# Shaping a minibinder for a bacterial DOPA 4,5-dioxygenase

Our target is a bacterial DOPA 4,5-dioxygenase, or possibly one domain of it. The site we are looking at is made mostly of loops, with basic side chains next to a largely nonpolar patch.

Here is the target: MNNQKTPVNIHDYYHAHVYFDQETLEFAKDLCIKAGDLFSLKVGRVHQKPIGPHPKWSCQITFSSNNFDQLIPWLEDNRQGLSVLVHGLTGDNLQDHTEYAYWLGSDVELSLAMFQP

And here is our starting design, a helical minibinder of 83 residues: MKNLKKDFIKLRELLKKKKFSKKTMKAMEALIDITEILMFKALKEKSKEIAKKAIEYSNYFQYYAEQDNELFNQMDKIQKHLN

Predicted starting complex, target first:
């Protein structure tokens, strides 16, 4: 059982990370492309390996408070069970991935060692 | 091995030309140093465990390099030496 927080719109800038695996790769790629097209957002690389704090395969969407109220419900309606991390971008990586981290679906245990002093 | 050393030299040259914050630059430089030590050790000892650790640190570097194709791709090239 995971302690998860639903996203709240209290930051200016955000990343969303859509997690997936080999079987859901094409779905996750299309989901992120569609989000980027619908809301005019920057979509990152489709990672087929762990990257930084992300222990699963993932793809990043960059967005702002202005997009939040449209993107987040859309992701919830369209993610079809995939986990999505939503976190603030404040300049403090550890805080952004702990206190300011929010989840759509099941949370994923992040690899935070790189952010520890 | 000779090509691996050249690839790390190239990575450091590319990083030197970039405009990251002071804190991020220090982290990326440390990650290159750690990755290099671990990769040469993994290859010398033929250790899958050390190789896995080298990949882990190289993936931390790529986190910082997400939006820089030159740096990201150069580290991908470095990682392939372990295949």
């Amino acid at each position: 059982m995971n302690n998860q927080k639903t996203p709240v719109n209290i930051h200016d800038y955000y990343h969303a990370h859509v997690y997936f695996d080999q079987e859901t790769l094409e779905f996750a790629k299309d989901l992120c492309i569609k989000a980027g097209d619908l809301f005019s957002l920057k979509v990152g690389r489709v990672h087929q390996k762990p990257i930084g704090p992300h222990p699963k395969w993932s793809c990043q969407i960059t967005f702002s408070s202005n997009n939040f109220d449209q993107l987040i419900p859309w992701l919830e309606d369209n993610r079809q069970g995939l986990s999505v991390l939503v976190h603030g971008l404040t300049g403090d990586n550890l805080q952004d991935h702990t206190e300011y981290a929010y989840w759509l679906g099941s949370d994923v245990e992040l690899s935070l060692a790189m952010f520890q002093p | 091995m000779k090509n691996l050393k050249k690839d790390f030299i190239k990575l450091r040259e590319l990083l030197k030309k970039k405009k990251f914050s002071k804190k991020t630059m220090k982290a990326m430089e440390a990650l290159i140093d750690i990755t290099e030590i671990l990769m040469f050790k993994a290859l010398k000892e033929k250790s899958k465990e050390i190789a896995k650790k080298a990949i882990e640190y190289s993936n931390y570097f790529q986190y910082y390099a997400e939006q820089d194709n030159e740096l990201f791709n150069q580290m991908d090239k470095i990682q392939k030496h372990l295949n």

Nothing here is measured in a lab: both the structures and the verdict on each change come from a computer model.

At the outset, the binder's third helix lays Y60, Y63 and Y64 over the patch formed by target G52, P53, M114 and F115. Binder N59, Q62, D76 and Q79 gather around target K49, while binder E66 and F72 meet target R45 and H47. A script chooses the mutations, and each variant is built from and compared with the best design so far, which we will call the incumbent.

## The nonpolar patch and target R45

We begin with Y63W. In helix 3, the binder's tyrosine rests on target G52, P53, M114 and F115 and hydrogen-bonds to N93. Predicted affinity increases, and this variant becomes the incumbent. The tryptophan gives up the hydrogen bond but keeps the packing and adds target I51, so its larger ring probably covers the patch better.

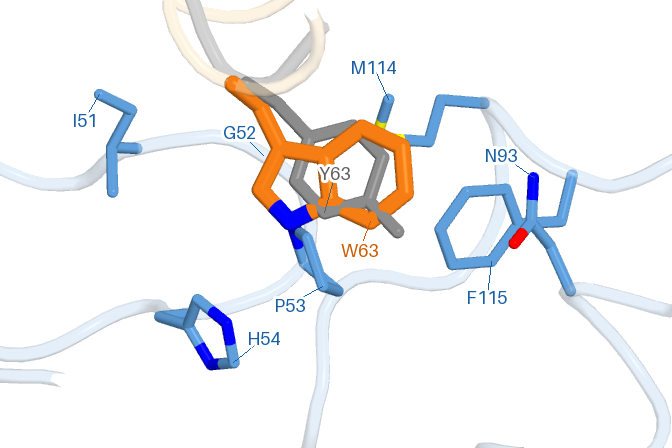
Y63W beside target I51, G52, P53, N93, M114 and F115, with the old side chain gray, the new one orange and target residues blue. Throughout, dashed lines are the polar contacts of just the one model drawn; the text counts only contacts that most of the models share.

Now take E66D/F72I. Binder E66, in the loop after helix 3, lies against target R45 and hydrogen-bonds to both R45 and H47. Binder F72, in helix 4, touches those residues and I51. This variant is expected to be a weaker binder, so we leave it. D66 finds no lasting partner and I72 reaches only R45, while contacts shift elsewhere. Shorter reach may be the trouble, but we cannot assign it to either mutation.

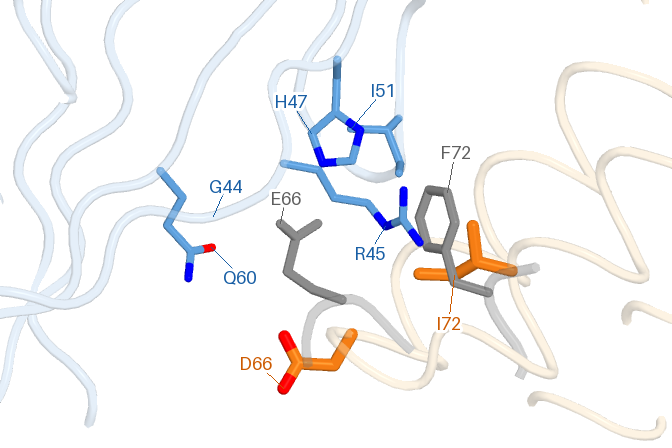
E66D/F72I with target R45, H47 and I51.

E66H changes only the loop glutamate, the partner of target R45 and H47. Predicted affinity is lower, and the incumbent stays. The histidine merely grazes target R45, H47 and Q60, and neighboring binder Q67 lets go of target K42. An acidic side chain plausibly suits this basic corner better than a mostly neutral ring.

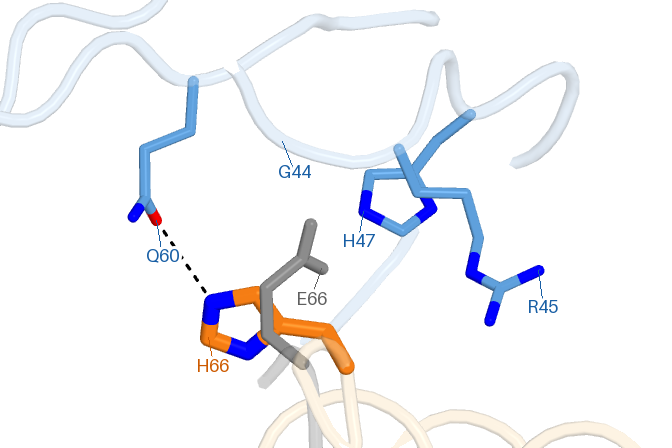
E66H with target R45, H47 and Q60.

What about W63H/E66Y? It replaces both the tryptophan on the nonpolar patch and the glutamate at target R45 and H47. By the model, this variant is far less likely to bind, and we discard it. It cannot be placed reliably on the target, so we have no contacts to read. Shrinking the ring while removing the acid may undermine both areas at once.

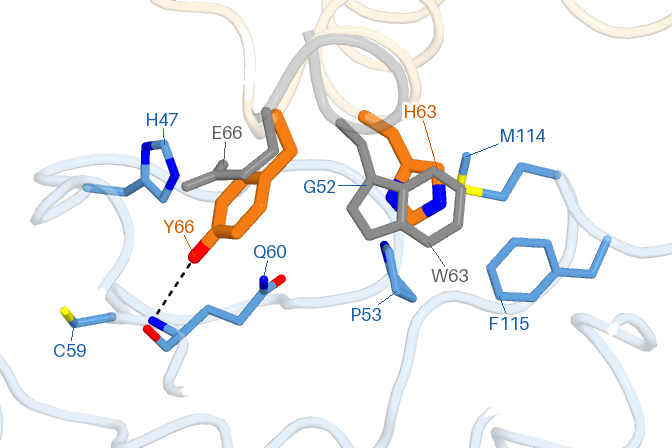
W63H/E66Y with target H47, G52, P53, M114 and F115.

In helix 4 we have F72I/N73H. The phenylalanine sits against target R45, H47 and I51, whereas the asparagine only brushes R45. Predicted affinity decreases sharply, and the incumbent stands. Again the model offers no trustworthy arrangement. Both variants containing F72I have lost ground, which suggests that the flat ring matters, although each carries a second mutation.

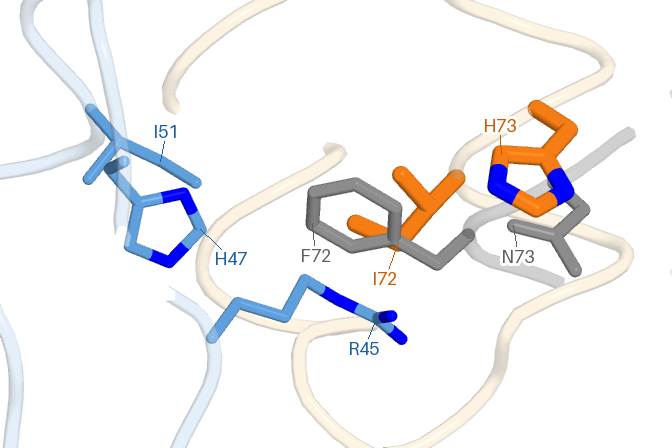
F72I/N73H with target R45, H47 and I51.

## Target lysines K49 and K42

Consider N59M, in helix 3. The asparagine leans on target K49 and hydrogen-bonds to it and to the backbone of P50. Predicted affinity is much lower, so we keep N59. Methionine still touches K49 but makes neither hydrogen bond, and binder Q67 stops packing against target K42. This spot appears to need a polar group as well as contact.

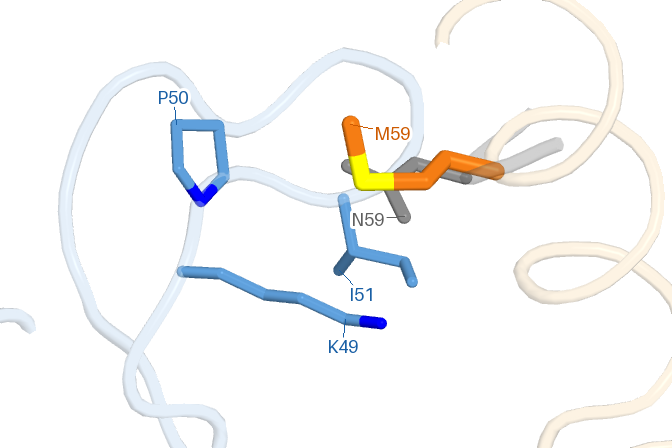
N59M with target K49, P50 and I51.

Q67A trims that loop glutamine, which touches target K42 and hydrogen-bonds to it. The result is expected to be a stronger binder, and it is our new incumbent. Alanine itself has no persistent contact. Elsewhere, binder Y57 gains target M114, binder Y60 gains P53, and binder N59 forms a backbone hydrogen bond with G52, although W63 leaves M114. Perhaps releasing K42 lets helix 3 settle more favorably.

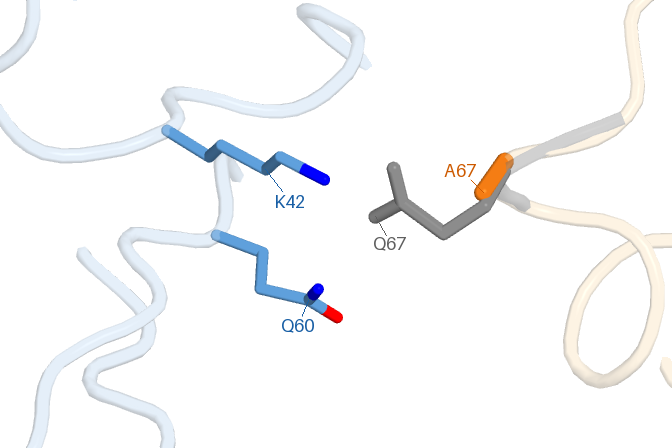
Q67A with target K42 and Q60.

## Helix 3 over target P53

With A67 in place, we come to W63Y. Here the tryptophan spans target I51, G52, P53, N93, H97 and F115. Predicted affinity decreases steeply, and tryptophan stays. Tyrosine holds G52, P53 and F115 and picks up M114, but misses the rest. Among other shifts, binder Y60 loses target P53 and a hydrogen bond to the S111 backbone. The larger ring may therefore help seat its neighbors too.

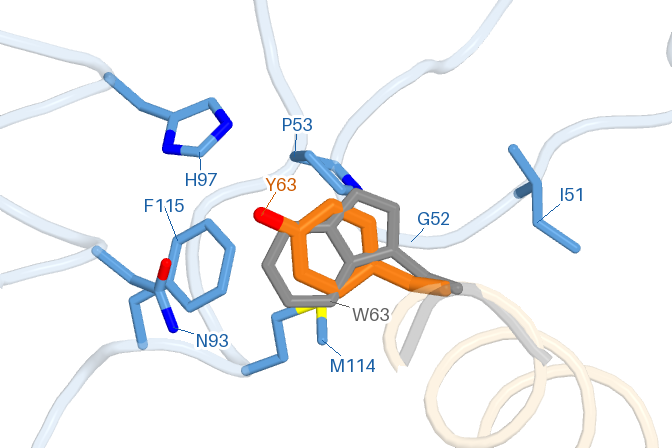
W63Y with target I51, G52, P53, N93, H97, M114 and F115.

Next is Y60W/E66D. Binder Y60 covers target G52, P53, M114 and F115 and hydrogen-bonds to the S111 backbone, while E66 holds target R45 and H47. Predicted affinity is higher, and both mutations go forward. W60 covers the same residues without the S111 bond, and D66 forms a salt bridge with R45 while still hydrogen-bonding to R45 and H47. A few contacts lapse elsewhere. Broader packing or better charge pairing could explain the gain, and this variant cannot separate them.

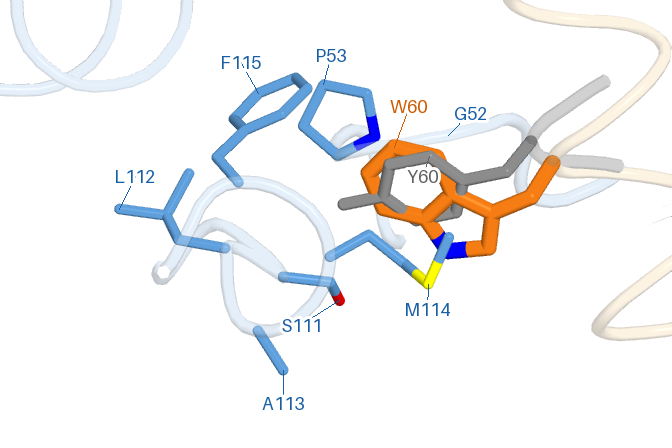
Y60W with target G52, P53, S111, M114 and F115.

W60Y keeps D66 and exchanges only the ring lying on target G52, P53, M114 and F115. This is expected to be a much weaker binder, so W60 remains. Tyrosine contacts just G52 and M114, and binder L31, in helix 2, loses M114 as binder W63 and Y64 move onto it. Now we have isolated position 60: in this background tryptophan matters, probably because it spans more of the patch.

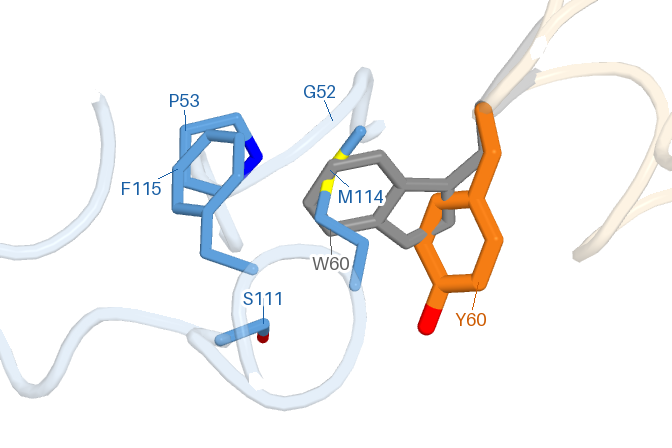
W60Y with target G52, P53, M114 and F115.

W60E puts an acid in place of the same tryptophan on the same patch. Predicted affinity is far lower, and the incumbent is unchanged. Glutamate touches only target M114, which again loses binder L31 and gains W63. The likely cost is lost coverage, perhaps compounded by a charge against a nonpolar surface.

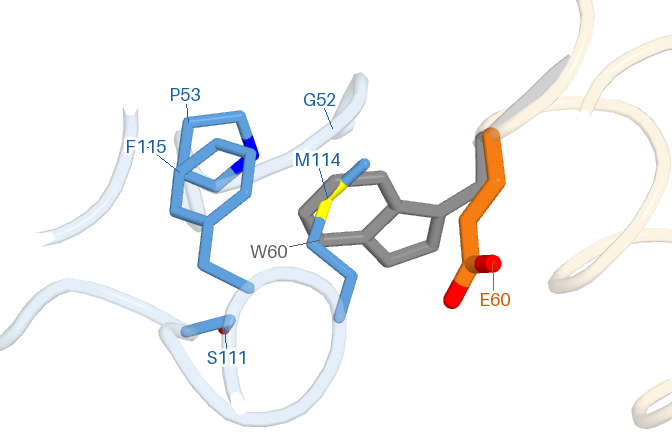
W60E with target G52, P53, M114 and F115.

## The polar network at target K49 and R45

Q62D introduces an acid where the binder's glutamine, in helix 3, hydrogen-bonds to target K49. The model makes this variant less likely to bind, and we retain Q62. The aspartate does form a salt bridge with K49, and it touches I51. But binder D76 loses its own bridge to K49, and binder F72 comes off I51. The acids may be competing for the lysine, so the new salt bridge only displaces an existing one.

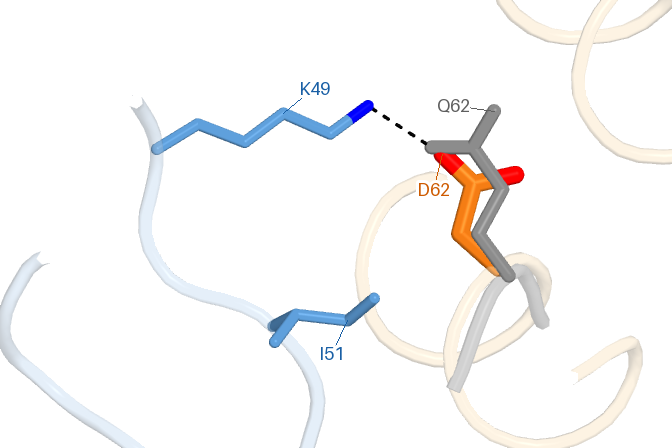
Q62D with target K49 and I51.

Now look at D66E/Q79A. Binder D66 pairs with target R45 and hydrogen-bonds to H47, and Q79, in helix 4, hydrogen-bonds to target K49. Predicted affinity is about the same, so neither mutation is adopted. Glutamate trades the salt bridge for packing on R45 and a hydrogen bond to its backbone, while alanine makes no sustained contact. Either acid may serve, and Q79 may be dispensable, unless opposing effects cancel.

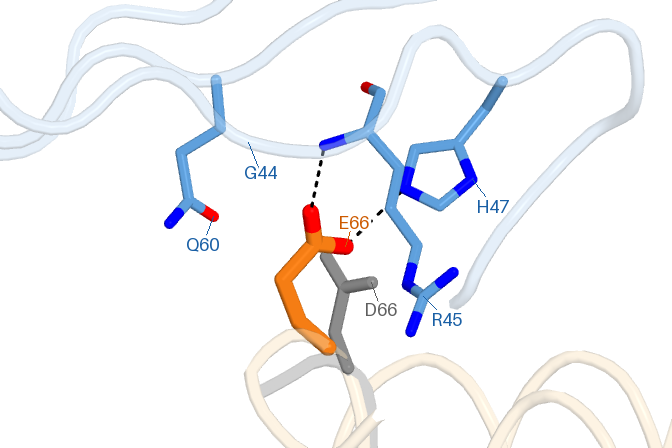
D66E with target R45 and H47.

N59M comes up again, now in an incumbent carrying W60, D66 and A67. The asparagine still hydrogen-bonds to target K49 and the P50 backbone. Predicted affinity decreases, and N59 stays. Methionine once more offers only packing against K49, and binder L31 slips off target M114. Seeing a loss in both backgrounds strengthens the inference that those hydrogen bonds matter.

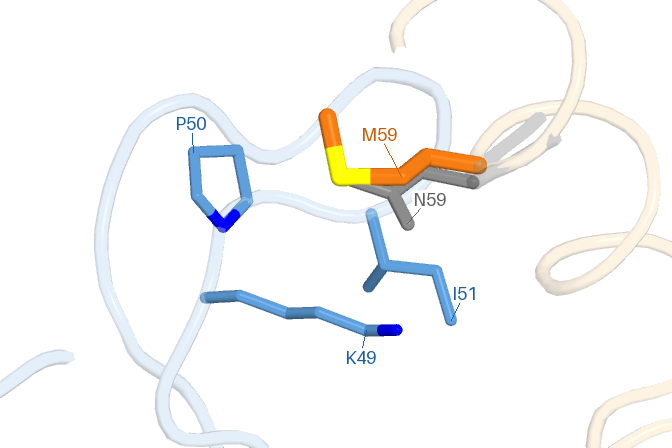
N59M beside target K49, P50 and I51.

## The aromatic contacts

We also revisit W63Y, this time alongside W60. The tryptophan at 63 currently lies on target I51, G52, P53 and F115. The variant is expected to be a weaker binder and is set aside. Tyrosine touches the very same residues, so its own contacts do not explain the result. Binder D66, however, loses its salt bridge to target R45 and its hydrogen bond to H47, hinting at an effect on how the loop sits.

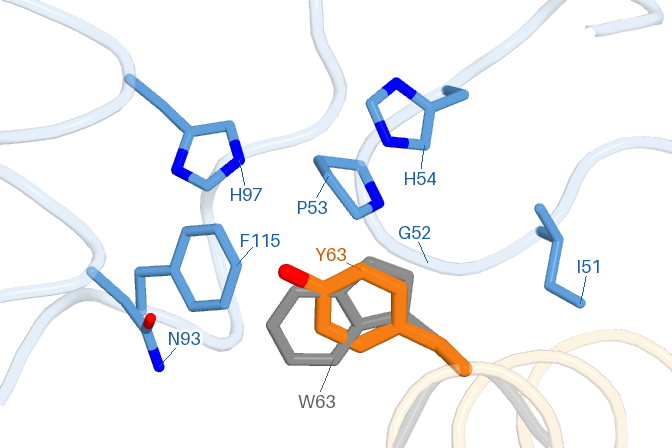
W63Y with target I51, G52, P53 and F115.

W60K/F72E swaps rings for charges. Binder W60 covers target G52, P53, M114 and F115, and F72 meets target R45, H47 and I51. By the model, this variant is much less likely to bind, and the incumbent holds. No dependable binding geometry emerges. Losing both aromatic surfaces is a plausible cause, though we cannot apportion the effect.

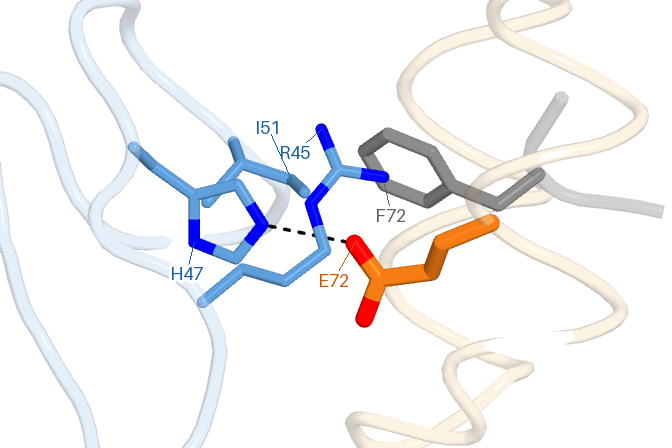
F72E with target R45, H47 and I51.

## The interface as a whole

The best design overall carries Y60W/Y63W/E66D/Q67A, and its predicted affinity is far higher than that of the start, with a confidently modelled interface.

Here is its sequence: MKNLKKDFIKLRELLKKKKFSKKTMKAMEALIDITEILMFKALKEKSKEIAKKAIEYSNWFQWYADADNELFNQMDKIQKHLN

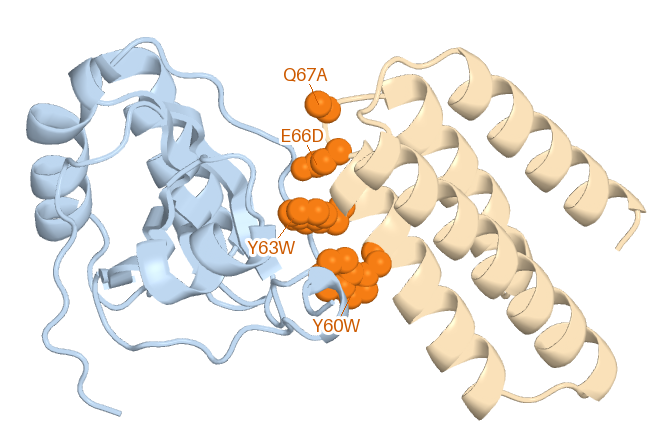
The whole final complex, with the target pale blue, the binder pale orange and side chains that differ from the start as orange spheres.

So what does this target want from a binder? The predictions favor broad aromatic rings over its nonpolar patch. Tryptophans at binder positions 60 and 63 share target G52, P53 and F115, with W60 extending to M114 and W63 to I51. Even tyrosine lowers predicted affinity at either position.

Around target K49, they favor neutral hydrogen-bonding amides at binder 59 and 62, with the unvaried D76 supplying the salt bridge. At target R45 and H47, they favor an acid at binder 66 and probably phenylalanine at 72, though that ring is never changed alone. At binder 67, they prefer a small alanine to a glutamine that reaches target K42.

What they advise us to avoid is a smaller or charged side chain on the nonpolar patch, methionine at 59, histidine at 66, or an extra acid at 62 beside a lysine that already has a partner.